User: The target is a type VI secretion system domain-containing protein from Gammaproteobacteria, possibly a single domain of it.

Target sequence: QRQADLAAEAAACCAEQGLGAALSLLDERIRRLKEPRERFCAELVLADLLAEEGMKALAAQHYQHLWQESERLGLMQWEPGMVSRLERLGASRRK

Starting nanobody, numbered sequentially: QVQLQESGGGLVQPGGSLRLSCAASGTSYDIPIMGWYRQAPGKERELVASITTGGNTNYAESVEGRFTISRDNVKNTLYLQMNSLKPEDTAMYYCRDEIRESWGQGTQVTVSS

Predicted structure:
Amino acid sequence: QRQADLAAEAAACCAEQGLGAALSLLDERIRRLKEPRERFCAELVLADLLAEEGMKALAAQHYQHLWQESERLGLMQWEPGMVSRLERLGASRRK
Amino acid sequence: QVQLQESGGGLVQPGGSLRLSCAASGTSYDIPIMGWYRQAPGKERELVASITTGGNTNYAESVEGRFTISRDNVKNTLYLQMNSLKPEDTAMYYCRDEIRESWGQGTQVTVSS
């Protein structure tokens, strides 16, 4: 919903202005978000963009951080599919 | 094109500290994301830490809690504060502009027991 809207905005920015501009947009949005779950979702959009653009090491590092955050925030109870995905994506980079 | 120059490496005892710097210059303005990498002899270069313009940081598990990445956006300078150094931290350390995929020449860190 808001995550999907942000992802679409970042993708459009990336296509129109390049990866650097899209990352700057996302970074600015993340900085303004104070609610931890909103920030988590925005950071996930950033990690997904890095992965889509082929920046595997950066993406994996971001996914591992998000996996750790998902445990701290208790997201397994309401977002178990997302938590499982993050675990795979972070763990695969470490190998 | 952006030019990157690392400094601050050296020989240090286990448990010691070092602060690495990476000066970015050229036609660059803001660099949206930068990283520190390291490469020990016989090993692949690995991502140690990364930071965005807004201060969103991420670390490899092996250095989390001991290393701190930071940046001065006015000077376009990237830093890596390295505390509680261990012999396994011995490596050549490189900074990188992740967007332009530009590398510095590296600075050697040797932790000798």

Model: Every structure and outcome discussed here is computed rather than measured.

User: The first round pairs the nanobody mutations Asp30Met and Ile99Leu. Asp30 in CDR1 grazes target Ser24, and Ile99 in CDR3 rests against target Leu19 and Gly20. Should they go into affinity maturation?

Model: No; they are predicted to undermine binding badly. No reliable complex emerges, so there are no new contacts to interpret, and either mutation could be responsible. The starting design remains the incumbent.

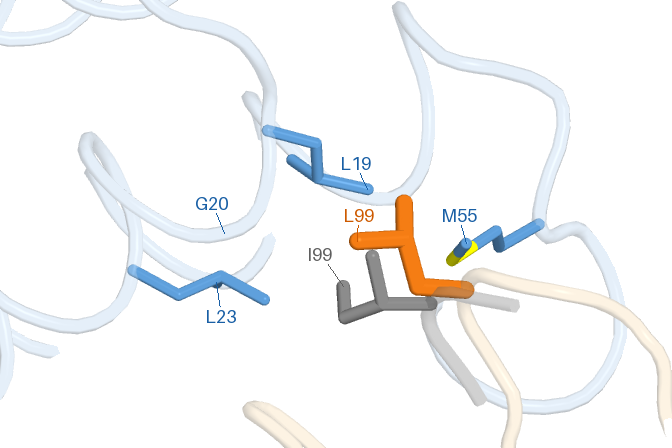
Ile99Leu near target Leu19, Gly20, Leu23 and Met55, with the old side chain gray, the new one orange and target residues blue. Here and below, any dashes link polar atoms that lie close in one sampled model; the description keeps to bonds found in a majority of the models.

User: Thr52 in CDR2 lies against target Asp27 and hydrogen-bonds to it. Is binding gained or reduced with Thr52Leu?

Model: Gained, by prediction, and this becomes the incumbent. Leucine gives up the hydrogen bond but still touches Asp27, while nanobody Glu61 stops packing against target Gln64. With target Leu23 and Leu46 nearby, burying a larger nonpolar side chain probably outweighs the lost bond.

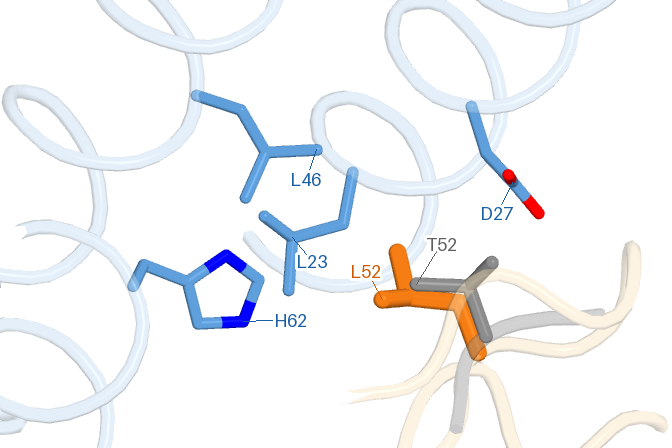
Thr52Leu with target Leu23, Asp27, Leu46 and His62.

User: Ile99Val shortens the side chain resting on target Leu19 and Gly20. Does this variant bind less well than the incumbent?

Model: No, it is expected to bind about as well, and it is not kept. Valine only brushes target Leu19, Leu23 and Met55, but nanobody Pro32 now meets target Leu23, and Leu52 reaches target Leu46. Those gains may offset the looser fit.

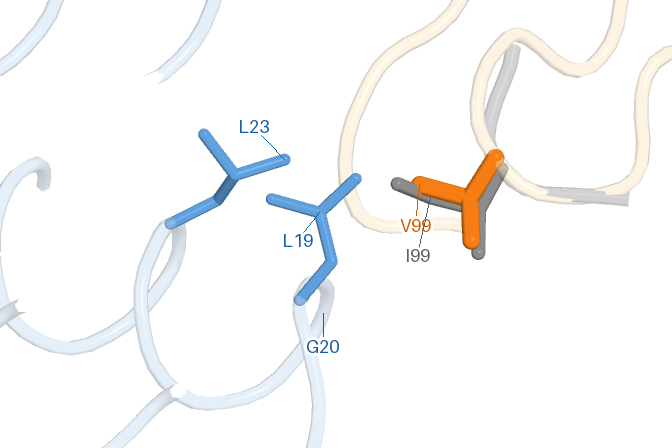
Ile99Val with target Leu19, Gly20 and Leu23.

User: Leu52 contacts target Asp27, Tyr59 in CDR2 skims target Gln61, and Ile99 covers target Leu19 and Gly20. Predict the consequence of Leu52Asn, Tyr59Trp and Ile99Leu together.

Model: Probably much weaker engagement, with no dependable placement of the nanobody. Asparagine may forfeit the nonpolar burial at 52, and Ile99Leu has now appeared in two failures, but neither is isolated. The incumbent stands.

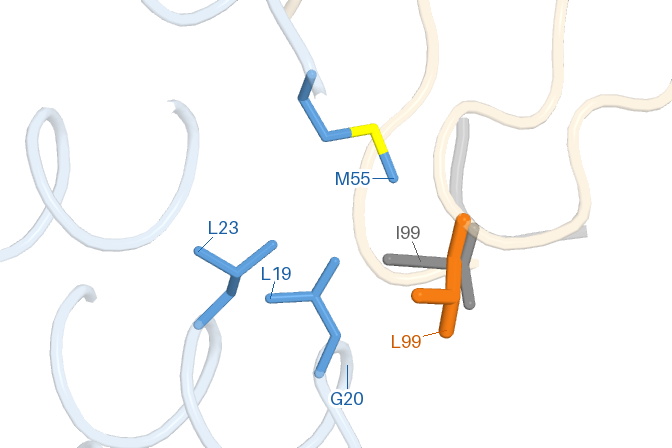
Ile99Leu, with the variant overlaid on the earlier design's pose, near target Leu19, Gly20, Leu23 and Met55.

User: Leu52Phe puts an aromatic ring where leucine meets target Asp27. Choose one label: beneficial, detrimental or neutral.

Model: Neutral in the predictions, so leucine stays. The ring touches target Leu23, Asp27, Leu46 and His62, and nanobody Asn56 gains hydrogen bonds to Asp27, including its backbone. The site evidently has room, though the contacts do not explain why the wider coverage brings no gain.

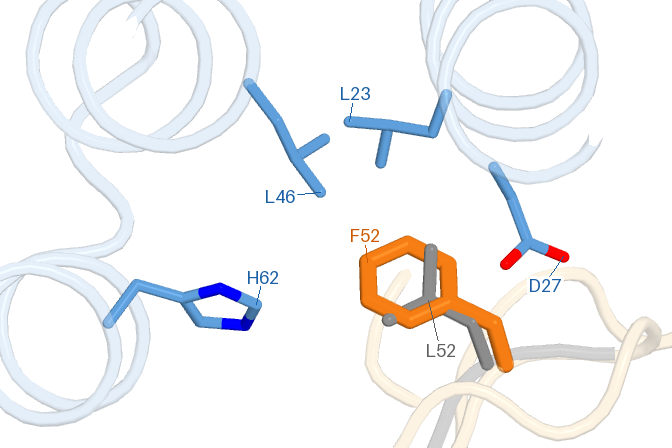
Leu52Phe with target Leu23, Asp27, Leu46 and His62.

User: In CDR2, Ser50 hydrogen-bonds to target Gln61, and Leu52 leans on target Asp27. Should Ser50Gly with Leu52Ser go forward?

Model: No; modelled binding suffers severely, and no convincing pose remains. Glycine removes a hydroxyl and serine removes nonpolar bulk, so both could plausibly contribute.

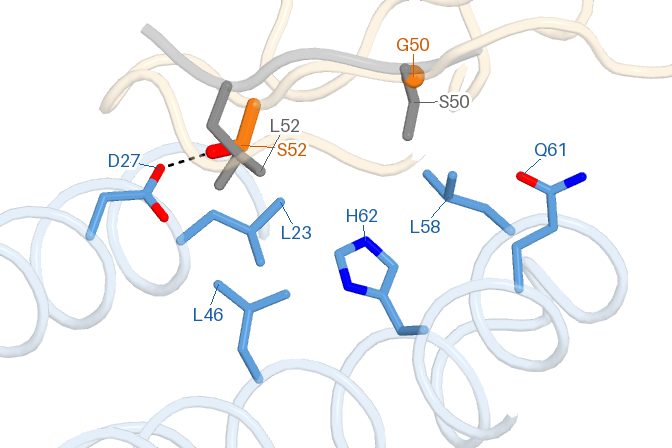
Ser50Gly and Leu52Ser with target Leu23, Asp27, Leu46, Leu58, Gln61 and His62.

User: Ile33 in CDR1 sits against target Leu58. Is binding gained or reduced with Ile33Tyr?

Model: Reduced, according to the model, so isoleucine stays. Tyrosine contacts target Leu23, Leu50 and Leu58 and hydrogen-bonds to target His62. A bulky, polar-tipped ring may fit awkwardly among those leucines, but the added contacts alone do not account for the loss.

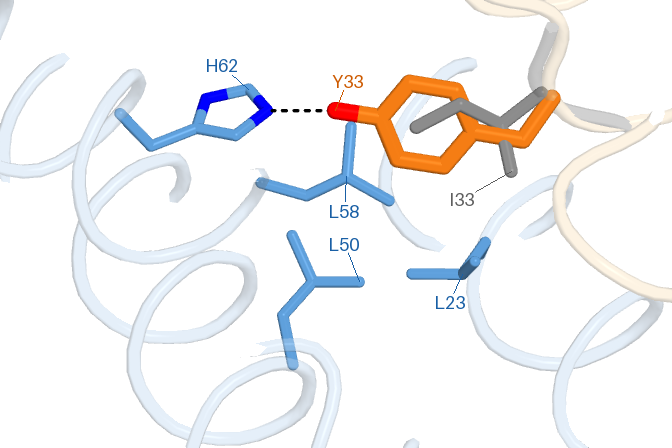
Ile33Tyr with target Leu23, Leu50, Leu58 and His62.

User: Next come Leu52Ser and Asn56Thr. Leu52 touches target Asp27, while Asn56 in CDR2 lightly brushes target Asp27, Ile30 and Glu43. Does this variant bind less well than the incumbent?

Model: Yes, far less well by prediction, with no trustworthy complex, and it is dropped. Every variant replacing Leu52 with a small polar residue has fared badly, which suggests a need for nonpolar bulk, although each carries other mutations.

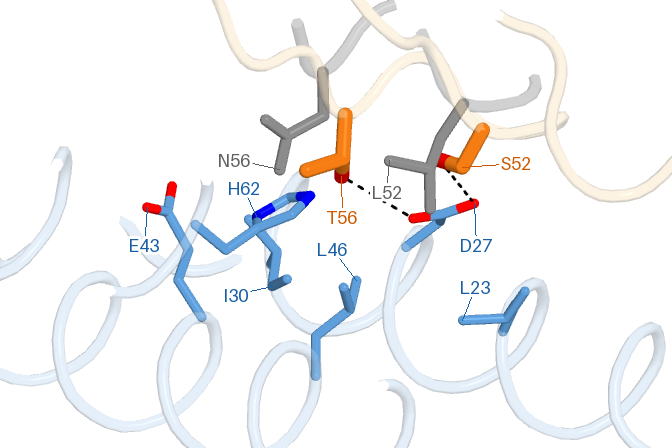
Leu52Ser and Asn56Thr with target Leu23, Asp27, Ile30, Glu43, Leu46 and His62.

User: In CDR2, Thr53 grazes target Asp27. Asn58 lies against target Gln61, His62 and His65, hydrogen-bonding to His62. Predict the consequence of Thr53Ile with Asn58Thr.

Model: Probably stronger engagement, and the pair joins the incumbent. Ile53 only skims target Ser24 and Asp27. Thr58 contacts target Gln61 and His62, hydrogen-bonding to Gln61 through both side chain and backbone. Nanobody Ser50 loses its bond to Gln61, but Ala60 gains one through its backbone, and Leu52 meets target Leu46. The reorganized bonding around Gln61 is a plausible cause, though the mutations share the credit.

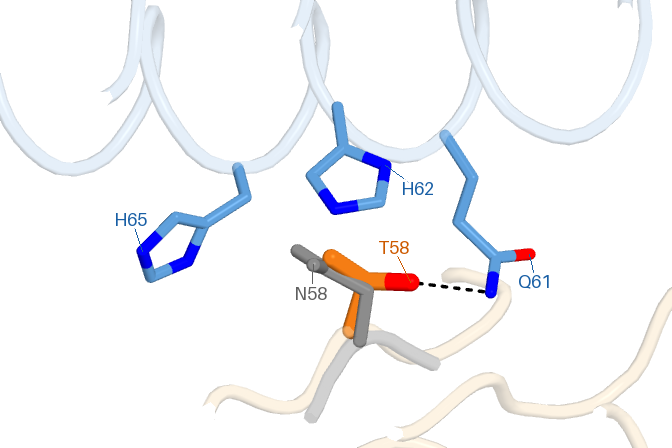
Asn58Thr with target Gln61, His62 and His65.

User: Ile33 rests on target Leu58, Asn56 brushes target Asp27, Ile30, Glu43 and His62, and Thr58 bonds to target Gln61. Choose one label for Ile33Phe, Asn56Arg and Thr58Ser combined.

Model: Strongly detrimental in the model, which finds no credible pose. A ring at 33 might crowd the interface, arginine may be hard to accommodate, and serine keeps threonine's hydroxyl but lacks its methyl. These effects cannot be separated, and none of the mutations is kept.

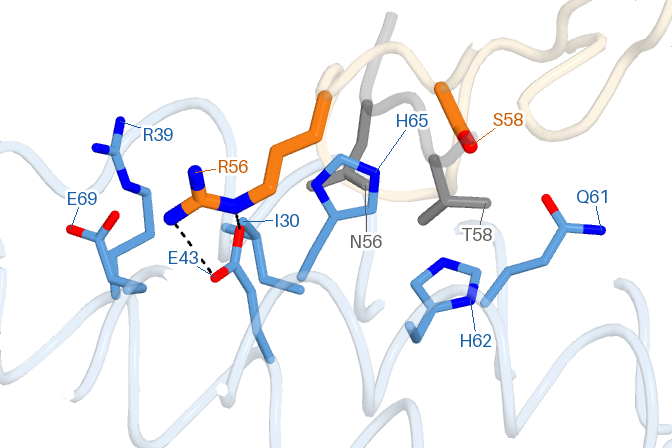
Asn56Arg and Thr58Ser with target Ile30, Arg39, Glu43, Gln61, His62, His65 and Glu69.

User: Asn56 has only those light contacts, while Thr58 bonds to target Gln61 and touches target His62. Should Asn56Ile with Thr58Val go into affinity maturation?

Model: No; they are expected to weaken binding greatly. Ile56 reaches target Glu43 and His65, but Val58 has no stable contact and the nanobody shifts. Its Leu52 picks up target His62, and Ile53 target Leu23 and Asp27, while Pro32 leaves target Gly20 and framework Leu47 leaves target Ala57 and Leu58. Valine resembles threonine without the hydroxyl, so a lost anchor to Gln61 is a likely contributor, though Ile56 may also matter.

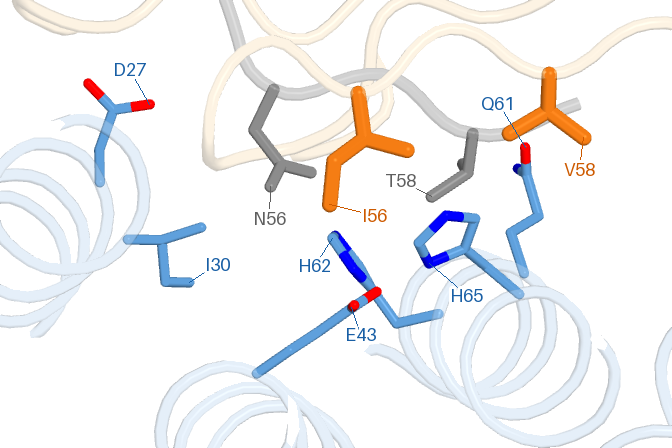
Asn56Ile and Thr58Val with target Asp27, Ile30, Glu43, Gln61, His62 and His65.

User: Ile53 skims target Ser24 and Asp27, Asn56 still brushes target Asp27, Ile30, Glu43 and His62, and neighboring Thr57 has no consistent contact. Is binding gained or reduced with Ile53Val, Asn56Leu and Thr57Ala?

Model: Gained, in the prediction, and all three enter the incumbent. The Val53 backbone hydrogen-bonds to Asp27, Leu56 settles against Glu43 and His62, and Ala57 grazes target His65. Leucine can cover the carbon-rich parts of polar side chains, which may help, as may a better-seated loop. No single mutation can be credited.

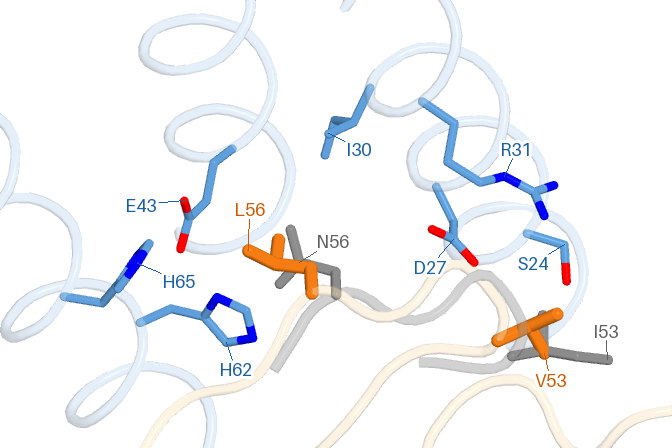
Ile53Val and Asn56Leu with target Ser24, Asp27, Ile30, Arg31, Glu43, His62 and His65.

User: Ile99 still rests on target Leu19 and Gly20. In this background, does Ile99Val bind less well than the incumbent?

Model: No, predicted binding is again about the same, and isoleucine stays. Valine keeps Gly20 but no longer packs against Leu19, suggesting that close contact with Leu19 is dispensable.

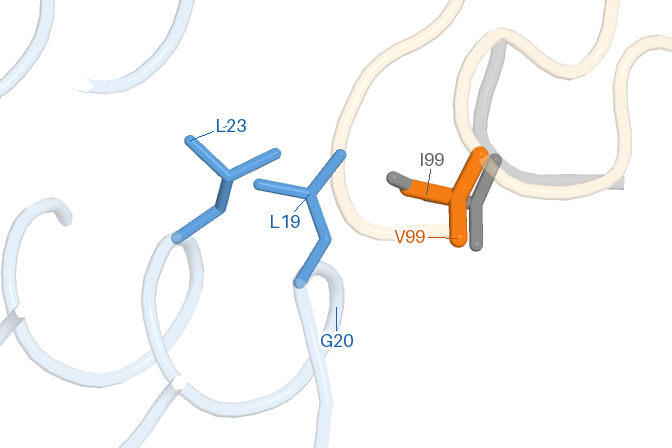
Ile99Val with target Leu19, Gly20 and Leu23.

User: Leu52 contacts target Asp27 and Leu46, and Leu56 target Glu43 and His62. Thr58 bonds to target Gln61 and touches target His62 and His65. Predict the consequence of restoring the starting residues with Leu52Thr, Leu56Asn and Thr58Asn.

Model: Probably much weaker engagement, so the incumbent holds. Hydrogen bonds return from Thr52 to Asp27, Asn58 to His62 and nanobody Ser50 to Gln61, while Asn56 makes only glancing contacts. However, the backbone bonds from nanobody Val53 to Asp27 and Ala60 to Gln61 disappear, as does the bond from nanobody Glu64 to target Gln68. The restored polar contacts seem a poor exchange for leucine packing and backbone anchoring.

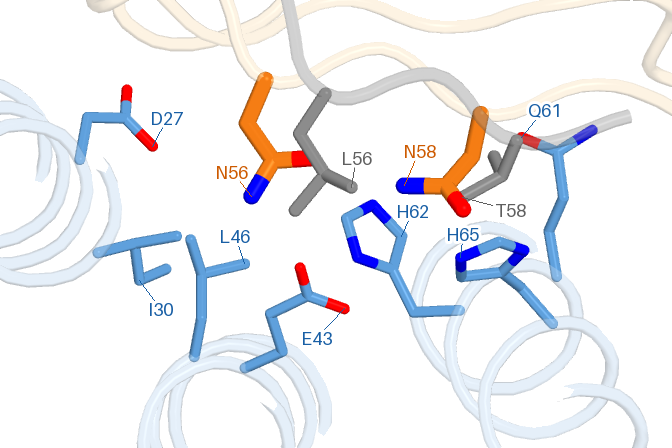
Leu56Asn and Thr58Asn with target Asp27, Ile30, Glu43, Leu46, Gln61, His62 and His65.

User: Leu56 lies against target Glu43 and His62, and the Tyr59 backbone hydrogen-bonds to target Gln64. Choose one label for Leu56Glu with Tyr59Asn.

Model: Strongly detrimental, as computed, and neither is kept. Glu56 forms a salt bridge with target Arg39 but presses against the like-charged Glu43. Asn59 merely grazes target Gln61. Nanobody Glu61 gains a bond to target Gln64, while those from Val53 to target Asp27 and Glu64 to target Gln68 vanish. Charge repulsion and the lost bonds could both contribute.

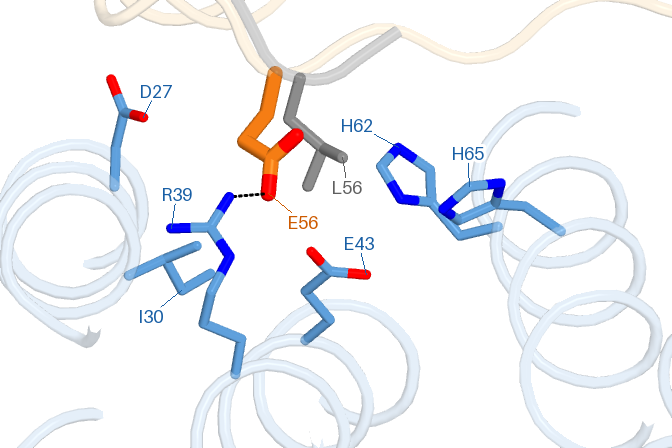
Leu56Glu with target Asp27, Ile30, Arg39, Glu43, His62 and His65.

User: Ile33 touches target Leu58, and Leu56 covers target Glu43 and His62. Should Ile33Leu with Leu56Thr go forward?

Model: No; they are predicted to reduce binding. Leu33 keeps Leu58 and adds target Leu23, but Thr56 only brushes target Asp27 and Ile30. Lost packing at 56 is a reasonable explanation, though a cost at 33 cannot be excluded.

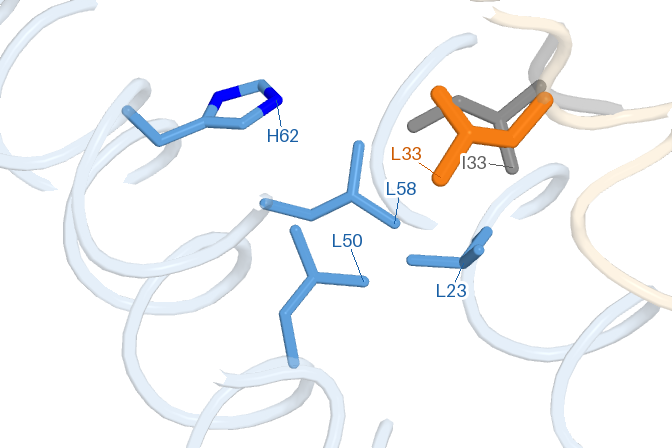
Ile33Leu with target Leu23, Leu50, Leu58 and His62.

User: Which design is best overall?

Model: The incumbent carrying Thr52Leu, Thr53Val, Asn56Leu, Thr57Ala and Asn58Thr, all in CDR2. Its modelled interface is confident, and it is predicted to bind far better than the start.

Its sequence: QVQLQESGGGLVQPGGSLRLSCAASGTSYDIPIMGWYRQAPGKERELVASILVGGLATYAESVEGRFTISRDNVKNTLYLQMNSLKPEDTAMYYCRDEIRESWGQGTQVTVSS

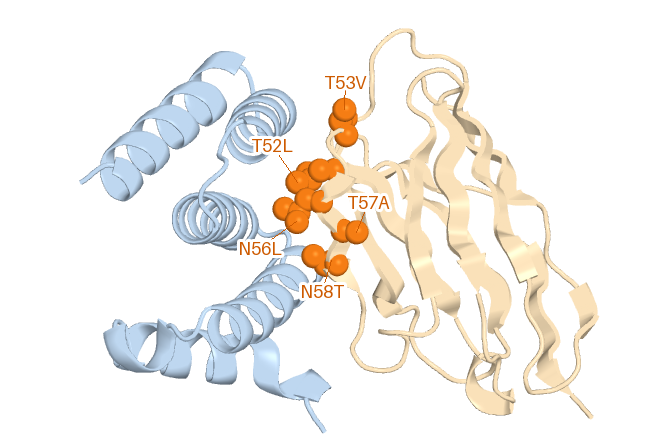
The final complex, with the target pale blue, the nanobody pale orange and side chains that differ from the start as orange spheres.

User: What does this target want from a binder?

Model: The predictions favor a CDR2 that combines nonpolar packing with backbone hydrogen bonds. Position 52 suits leucine or phenylalanine against target Asp27 and Leu46. Leucine at 56 covers target Glu43 and His62, and threonine at 58 bonds to target Gln61, although both preferences rest on combined mutations. The backbones of nanobody Val53 and Gly54 hold target Asp27, while those of Tyr59 and Ala60 hold target Gln64 and Gln61, respectively.

Around that loop, the models favor keeping nanobody Ile33 and Leu47 against target Leu58, and Pro32 with isoleucine or valine at 99 near target Gly20. They disfavor tyrosine at 33 and, less certainly, small polar residues at 52, a negative charge at 56, loss of the hydroxyl at 58 and leucine at 99. Extra contacts alone do not reliably improve predicted binding.